# Fitting an antibody to a gelsolin-like domain

A protein surface that mixes greasy and charged side chains asks two things of a binder. Its hydrocarbon needs to be covered closely, while any polar group that loses its water needs a new partner. The site here, a helical stretch flanked by strands and loops, poses that problem on a gelsolin-like domain-containing protein from a Thorarchaeota archaeon.

Target sequence: MARGFELLEDGTHPAVEVKKESLQSTKVFCVVDNSTHSVYLWKGSQSGMRKQLAGALAATEIRLECGERFKVQAIDQGEEPPGFLSLFEVETV

The starting binder is an antibody Fv: VH: EVQLVESGGGLVQPGGSLRLSCAASEFTFSKHAMSWVRQAPGKGLEWVSVILGPEVTNYADSVKGRFTISRDNSKNTLYLQMNSLRAEDTGVYYCARDPLRGEDYWGQGTLVTVSS VL: DIQMTQSPSSLSASVGDRVTITCQASQDVGNYLNWYQQKPGKAPKLLIFDATKLQTGVPSRFSASGSGTDFTFTISSLQPEDIATYYCHQDGSRTATFGQGTRLEIK

In silico complex, binder last:
Amino acid sequence: MARGFELLEDGTHPAVEVKKESLQSTKVFCVVDNSTHSVYLWKGSQSGMRKQLAGALAATEIRLECGERFKVQAIDQGEEPPGFLSLFEVETV
Amino acid sequence: EVQLVESGGGLVQPGGSLRLSCAASEFTFSKHAMSWVRQAPGKGLEWVSVILGPEVTNYADSVKGRFTISRDNSKNTLYLQMNSLRAEDTGVYYCARDPLRGEDYWGQGTLVTVSS
Amino acid sequence: DIQMTQSPSSLSASVGDRVTITCQASQDVGNYLNWYQQKPGKAPKLLIFDATKLQTGVPSRFSASGSGTDFTFTISSLQPEDIATYYCHQDGSRTATFGQGTRLEIK
Repeated sequence: MARGFELLEDGTHPAVEVKKESLQSTKVFCVVDNSTHSVYLWKGSQSGMRKQLAGALAATEIRLECGERFKVQAIDQGEEPPGFLSLFEVETV
Repeated sequence: EVQLVESGGGLVQPGGSLRLSCAASEFTFSKHAMSWVRQAPGKGLEWVSVILGPEVTNYADSVKGRFTISRDNSKNTLYLQMNSLRAEDTGVYYCARDPLRGEDYWGQGTLVTVSS
Repeated sequence: DIQMTQSPSSLSASVGDRVTITCQASQDVGNYLNWYQQKPGKAPKLLIFDATKLQTGVPSRFSASGSGTDFTFTISSLQPEDIATYYCHQDGSRTATFGQGTRLEIK
């Protein structure tokens, strides 16, 4: 699981622990990956315009707090890059 | 008060291209989603596109693949690049600000005419 | 894209009348339905957002109700300055959509 933020339609983004099963089609999340200097904006395929815009605002705020080297990367559900998916892999013992 | 001023409209032949600009002032441009909405002569409103940052854009099906919305936050300017123009793209193009509760401020529009 | 259907397409009423316009969405849009007024030669003006909420500076004779797929817009006592075309607008899906408009004239 990864630390992130769930984006709500009112523009708030409470902190949550993001698991692969959390990535539901109606939802939008931000996930910070310090190792790649990325703020991922994950957009569910059924998420509405209001949540996506709230997500873009939150991702921009998070990027600025993390530093200028960080980049926002928008991800559409179903087109997740391997680097994003690796954040949710179960560690081997 | 919020000010939005469109420019760049004109007469263009089918298949041609045109770039619209919208100059914004009196609000924090970088923190707002911006939209383009068009209206054919004597017809209703048609939503075209929205942008919030370069990372989130959406388009109406009628323009997807032909139009590109963009913005330059250092210049407080919204753009619409229109390629492969068709007669049905003729209309007044408005830019509008969206504070996540509908488009609350609109420009006065710029006319685009696509005709042979 | 979601389709939005307004009724009626046009209407004529007298000053002081109660006017009602309806809007139907092809899919559930929750409360994400807005109402705009457009006077001839002018840009649209937002009147009501999120189905029922009155935008700042809009007279209280304007109101609206509904959720899901069926929405109603009301002018409680029509005034001469209300001559305009009225549009519903959904912004709850991945794209936004306007209704076809209702042209309101005063006798």

All structures and changes in binding come from computer prediction, with nothing measured at the bench. Numbering runs sequentially along each chain rather than following an antibody scheme. Residues labelled heavy or light belong to the antibody, and the rest to the target.

At the start, heavy-chain side chains cover M49, L53, A56 and L57, while light D50 and light D91 form salt bridges with R50. Each mutant is built on and compared with the reference, the best design up to that point.

## Heavy L100D

Heavy L100D ranks about level with the reference and is not kept. The leucine, in CDR-H3, lies against L53, A54 and L57 and hydrogen-bonds through its backbone to R50. Aspartate makes no lasting contact, and the antibody shifts. Light D91 loses its salt bridge, but heavy V56 reaches L41 and heavy N58 bonds to K43, which may offset the losses.

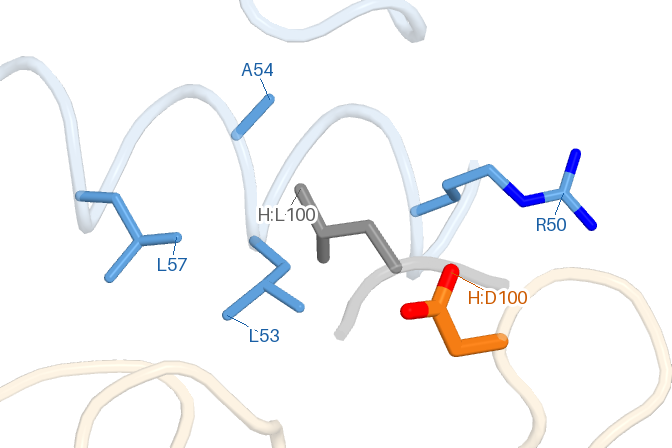
Heavy L100D beside R50, L53, A54 and L57, with the old side chain gray, the new one orange and target residues blue. Only one of the repeated predictions is pictured each time, with dashes for its possible hydrogen bonds; the text goes by what most predictions agree on, which may be fewer bonds.

## Heavy E55Y

With heavy E55Y, the modelled interaction gets stronger. Glutamate at this CDR-H2 position touches only V72, whereas tyrosine also covers A59 and T60. A broad ring probably suits these small, largely nonpolar side chains better than a carboxylate does. This mutant becomes the reference.

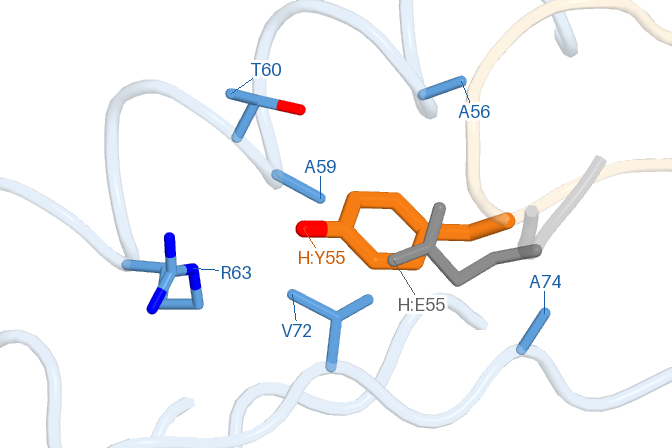
Heavy E55Y among A56, A59, T60, V72 and A74.

## Heavy P54S and light D50N

Heavy P54S with light D50N ranks higher, and both are carried forward. The CDR-H2 proline only grazes T60, and serine has no stable partner. In CDR-L2, the aspartate is by now at the fringe of R50, as is the asparagine replacing it. These contacts do not explain the gain or reveal which substitution supplies it.

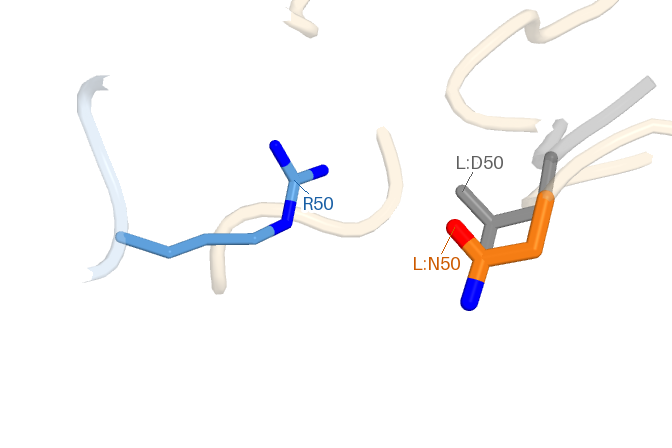
Light D50N next to R50.

## Heavy L100V

Predicted binding is essentially unchanged by heavy L100V, so leucine stays. The shorter valine still touches R50 but gives up M49, L53 and the backbone hydrogen bond. As with aspartate, the leucine's contacts appear dispensable.

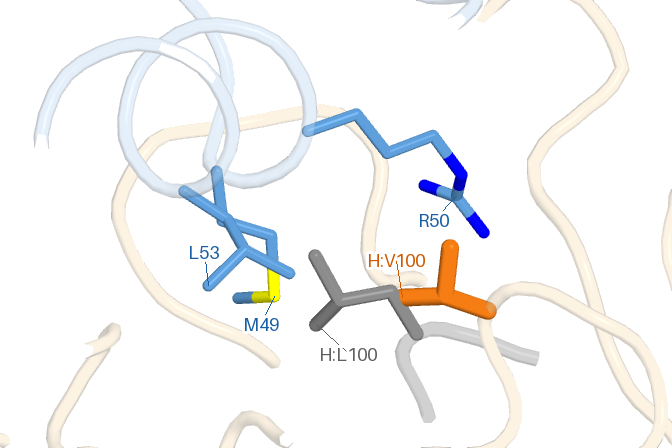
Heavy L100V with M49, R50 and L53.

## Heavy G53D, heavy V56A and light T95V

Combining heavy G53D, heavy V56A and light T95V makes predicted binding much weaker. The glycine sits close to L53, A56 and L57, an unwelcoming place for a charge, and aspartate finds no partner. Alanine loses the valine's contacts with K43 and Q52, while light V95 loses the threonine's faint touch on M49. Heavy Y55 also leaves A59 and T60, so disturbance of CDR-H2 is a plausible cause.

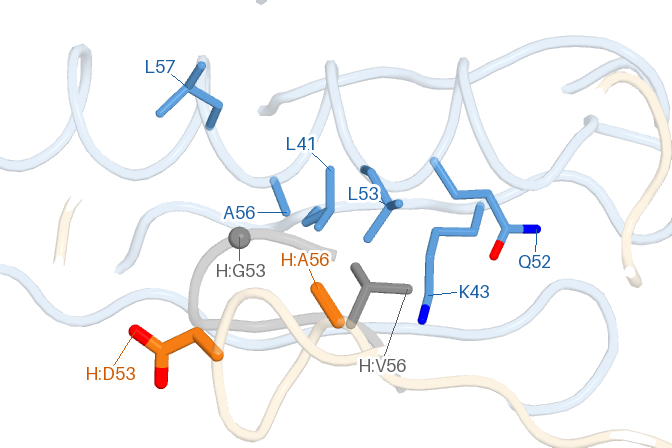
Heavy V56A and G53D near K43, Q52, L53, A56 and L57.

## Heavy Y55D and light Y32H

The mutant carrying heavy Y55D and light Y32H ranks far lower. Heavy Y55 covers A56, A59, T60 and V72, while light Y32, in CDR-L1, rests against E9 and R50 and hydrogen-bonds to E9. Neither replacement holds a contact, and the pose moves. With both tyrosines gone, their shares of the loss cannot be separated.

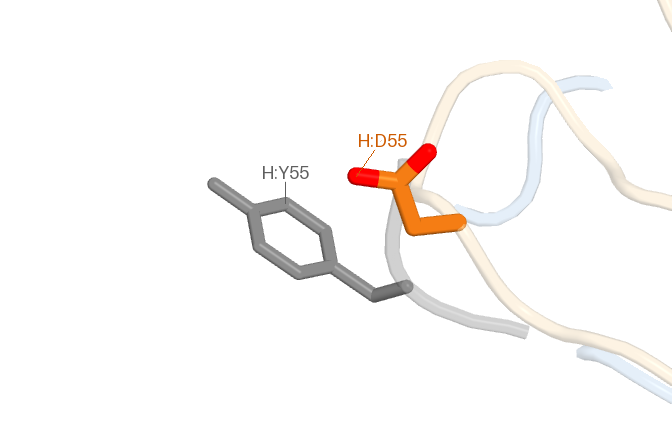
Heavy Y55D, with the old binder laid onto the new pose and no target residue near enough to draw.

## Heavy Y55S

On its own, heavy Y55S greatly weakens the modelled interaction. Serine keeps none of the ring's contacts with A56, A59, T60 and V72. Since it is uncharged, the result suggests that tyrosine's advantage over glutamate involves covering this patch, beyond simply removing a charge.

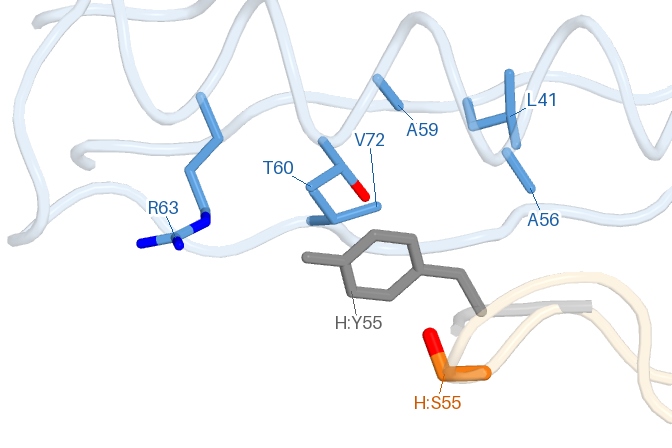
Heavy Y55S facing A56, A59, T60 and V72.

## Heavy L100Y

Heavy L100Y ranks far below the reference. Tyrosine retains the contacts with R50 and L53 and the backbone hydrogen bond, but loses M49. Light D91 also loses its backbone bond to R50. Because smaller residues are tolerated here, the likely trouble is a bulky ring crowding the area around R50.

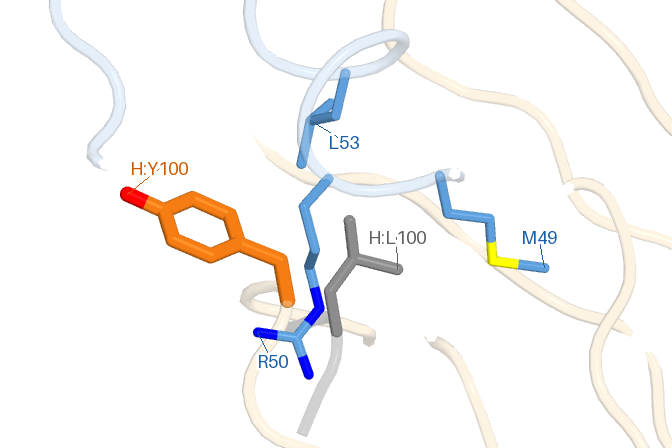
Heavy L100Y alongside M49, R50 and L53.

## Heavy L52Y, Y55W and V56L

Together, heavy L52Y, Y55W and V56L give much weaker predicted binding. Each enlarges a CDR-H2 side chain. Position 52 moves from M49, Q52 and L53 to A56 and L57, tryptophan trades A59 and T60 for L41 and A74, and position 56 swaps Q52 for L53. Meanwhile heavy N58 loses its bond to Q52, and heavy L100 leaves M49 and R50. The combined bulk may keep neighbouring residues from seating properly.

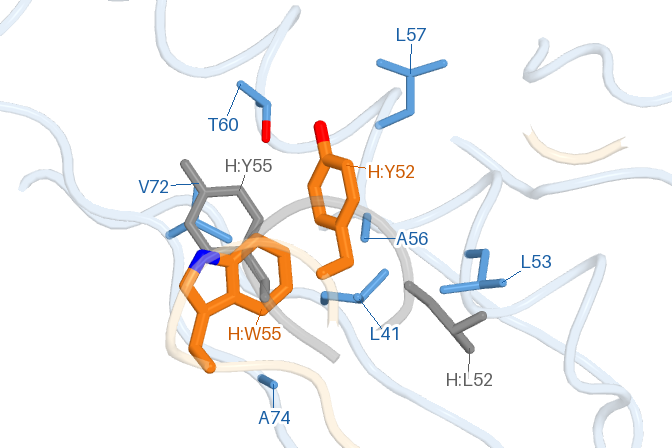
Heavy Y55W and L52Y against L41, L53, A56, L57, V72 and A74.

## Heavy N58L, light R94N and light A96S

The modelled interaction strengthens with heavy N58L, light R94N and light A96S. Leucine, in CDR-H2, gives up a hydrogen bond to Q52 and settles against M49, a good chemical match for that flexible, nonpolar side chain. In CDR-L3, asparagine keeps the arginine's bond to the S45 backbone and adds bonds to the G48 backbone and Q52. Its amide can both donate and accept, which suits a polar loop. Light S96 meets M49 more fully than alanine does.

The pose shifts too, bringing the heavy Y55 backbone into a hydrogen bond with K43. The gain belongs to the set as a whole, and all three enter the reference.

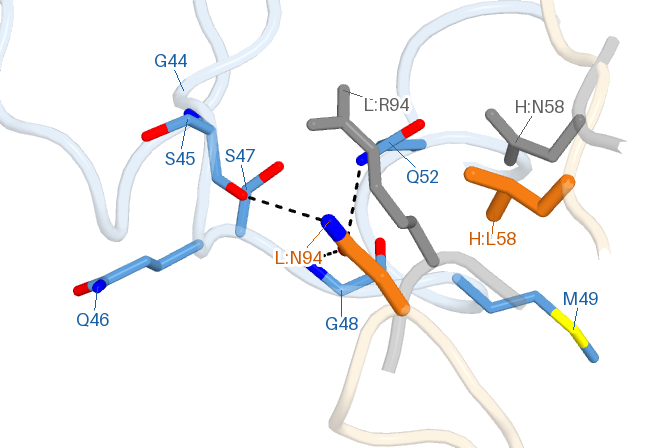
Light R94N and heavy N58L around S45, G48, M49 and Q52.

## Heavy L58I

Heavy L58I ranks lower. Isoleucine still touches M49, but light N94 loses its bond to Q52. The two isomers are similarly greasy, so shape is the probable difference: branching nearer the backbone may disturb the fit beside Q52.

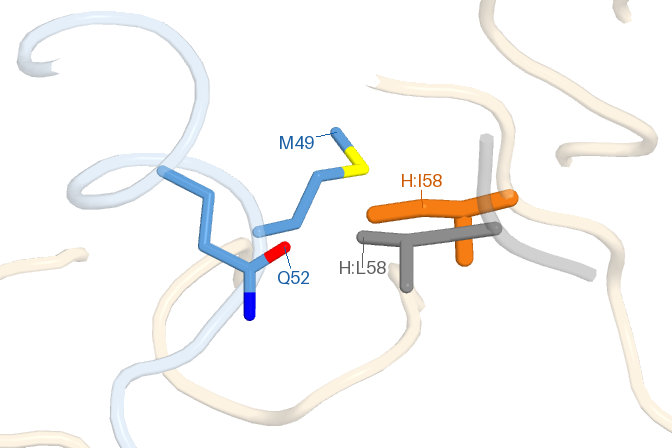
Heavy L58I beside M49 and Q52.

## Heavy S54E, light N31H and light Y32A

Predicted binding is weaker with heavy S54E, light N31H and light Y32A. Glutamate loses the serine's marginal contact with A74, and histidine, much like the asparagine before it, only skims the target near E9. Alanine keeps R50 but loses the ring's contact with E9. That lost coverage may matter, though heavy Y55 also slips off T60.

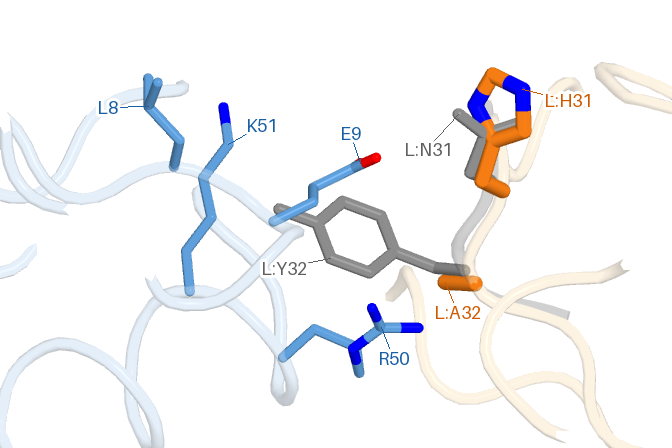
Light Y32A and N31H near L8, E9, R50 and K51.

## Heavy V50L and light K53Q

Pairing heavy V50L with light K53Q drops the design far down the ranking. Leucine touches M49 and L53 just as valine does in CDR-H2, and glutamine loses only a glancing CDR-L2 contact with D10. Elsewhere, R50 loses its salt bridge to heavy D98 and its backbone bond to light D91, and heavy R101 leaves L57. The larger leucine may wedge the surfaces apart, although it is not tested alone.

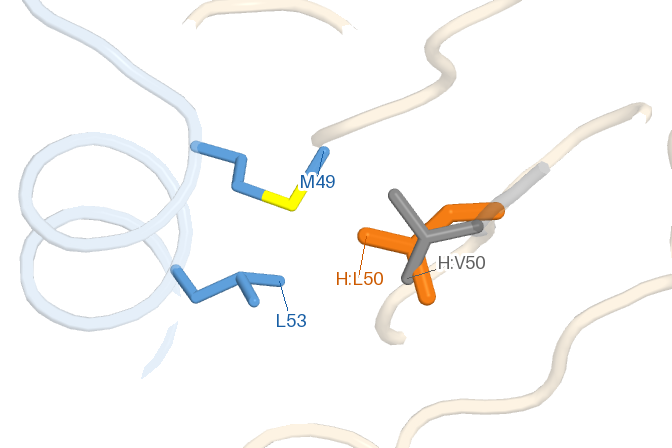
Heavy V50L against M49 and L53.

## Heavy R101Y and light D91N

With heavy R101Y and light D91N, the modelled interaction becomes much weaker. The CDR-H3 arginine lies along L57, whereas tyrosine merely brushes R50. In CDR-L3, asparagine still hydrogen-bonds to R50 but cannot form aspartate's salt bridge, and the bridge from heavy D98 disappears too. Leaving R50 without these countercharges is a likely cost, alongside the uncovered L57.

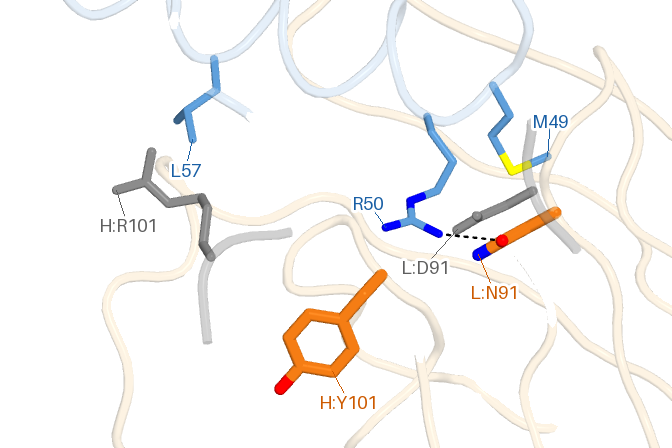
Light D91N and heavy R101Y with M49, R50 and L57.

## Heavy R101M

Heavy R101M makes no clear difference to predicted binding and is not adopted. Methionine lies against L57 as arginine does, suggesting that this contact uses the arginine's hydrocarbon stem and has little need for its charge.

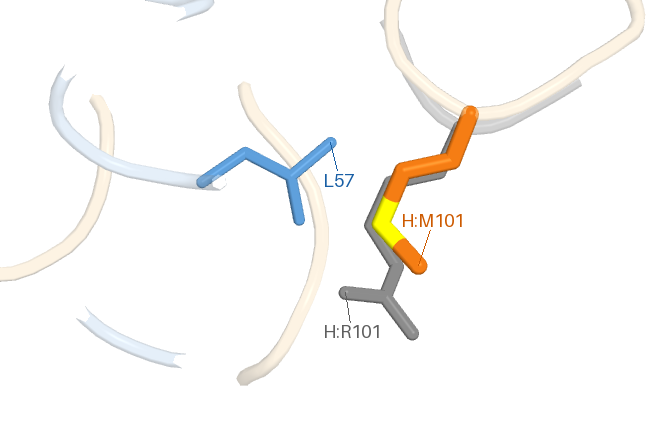
Heavy R101M next to L57.

## Heavy S54N and Y55S

Heavy S54N plus Y55S ranks below the reference. Asparagine loses the slight touch on A74. Serine at 55 preserves the backbone bond to K43, which needs no ring, but abandons A56, T60, V72 and A74. The heavy D98 salt bridge goes as well. The decline agrees with the earlier result for heavy Y55S alone.

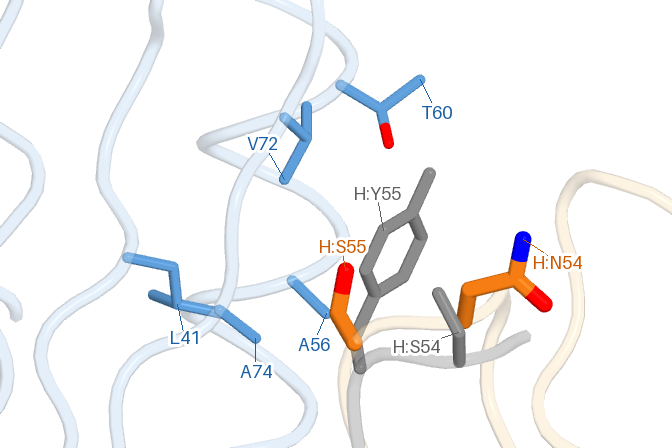
Heavy Y55S and S54N near A56, T60, V72 and A74.

## Heavy Y55S and light N94K

When heavy Y55S is joined by light N94K, predicted binding weakens. Serine again holds only the backbone bond to K43. Lysine hovers near the S45 loop without reproducing asparagine's bonds to S45, G48 and Q52. Both losses may contribute, and a regained hydrogen bond from light Y32 to E9 does not make up for them.

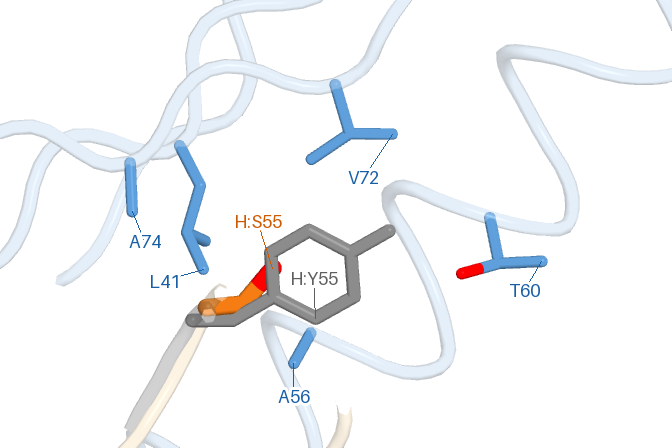
Heavy Y55S facing L41, A56, T60, V72 and A74.

## Heavy Y55E, heavy L100W and light D91W

The combination of heavy Y55E, heavy L100W and light D91W ranks far lower. It removes the ring over V72, the leucine against L53 and L57, and an aspartate paired with R50. The complex cannot be placed reliably, so the new side chains' contacts are unknown.

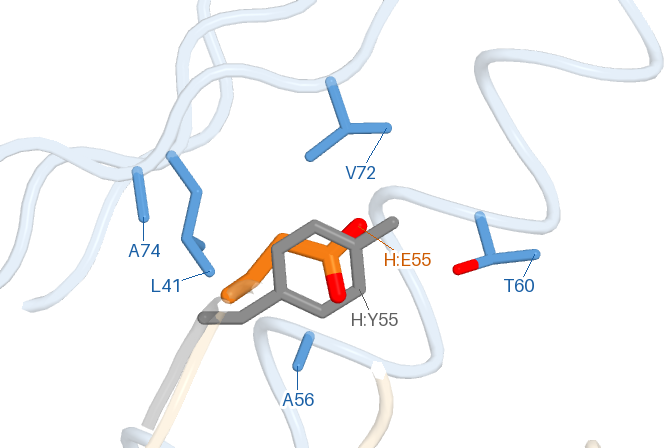
Heavy Y55E with L41, A56, T60, V72 and A74.

## The final design

The best design carries heavy P54S, E55Y and N58L with light D50N, R94N and A96S. It ranks far above the start, and its interface is predicted with confidence.

Final sequences: VH: EVQLVESGGGLVQPGGSLRLSCAASEFTFSKHAMSWVRQAPGKGLEWVSVILGSYVTLYADSVKGRFTISRDNSKNTLYLQMNSLRAEDTGVYYCARDPLRGEDYWGQGTLVTVSS VL: DIQMTQSPSSLSASVGDRVTITCQASQDVGNYLNWYQQKPGKAPKLLIFNATKLQTGVPSRFSASGSGTDFTFTISSLQPEDIATYYCHQDGSNTSTFGQGTRLEIK

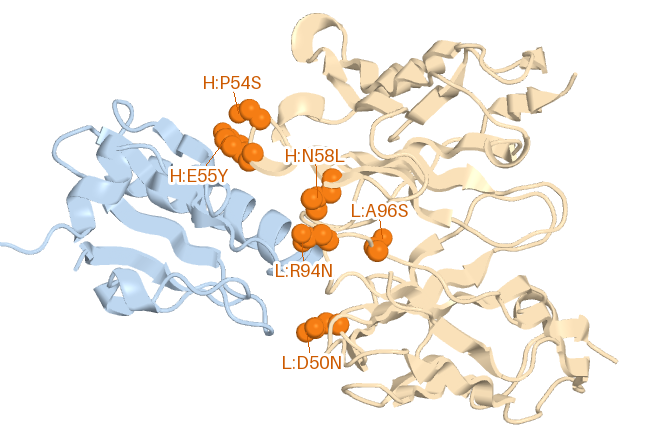
The final complex, with the target pale blue, the binder pale orange and side chains that differ from the start as orange spheres.

## What this target wants

The predictions favor a tyrosine at heavy 55, spread over A56, T60, V72 and A74. This is the best-supported preference, since tyrosine outranks both glutamate and serine in single substitutions.

Around M49 and L53, they favor closely fitted nonpolar side chains: heavy W47, V50, L52, V56 and L58, with leucine preferred to isoleucine at 58. Heavy 101 can cover L57 with either arginine or methionine, and heavy 100 tolerates residues smaller than leucine.

On the polar side, the favored arrangement pairs R50 with aspartates at light 91 and heavy 98, lays light Y32 across E9 and R50, and offers the S45 loop and Q52 an asparagine at light 94. These preferences are less certain because they rest on modelled contacts and combined substitutions.

The predictions argue against a small polar or acidic residue at heavy 55 and a bulky aromatic at heavy 100. More tentatively, they warn against enlarging the side chains at heavy 50, 52 and 56, or stripping R50 of its acidic partners.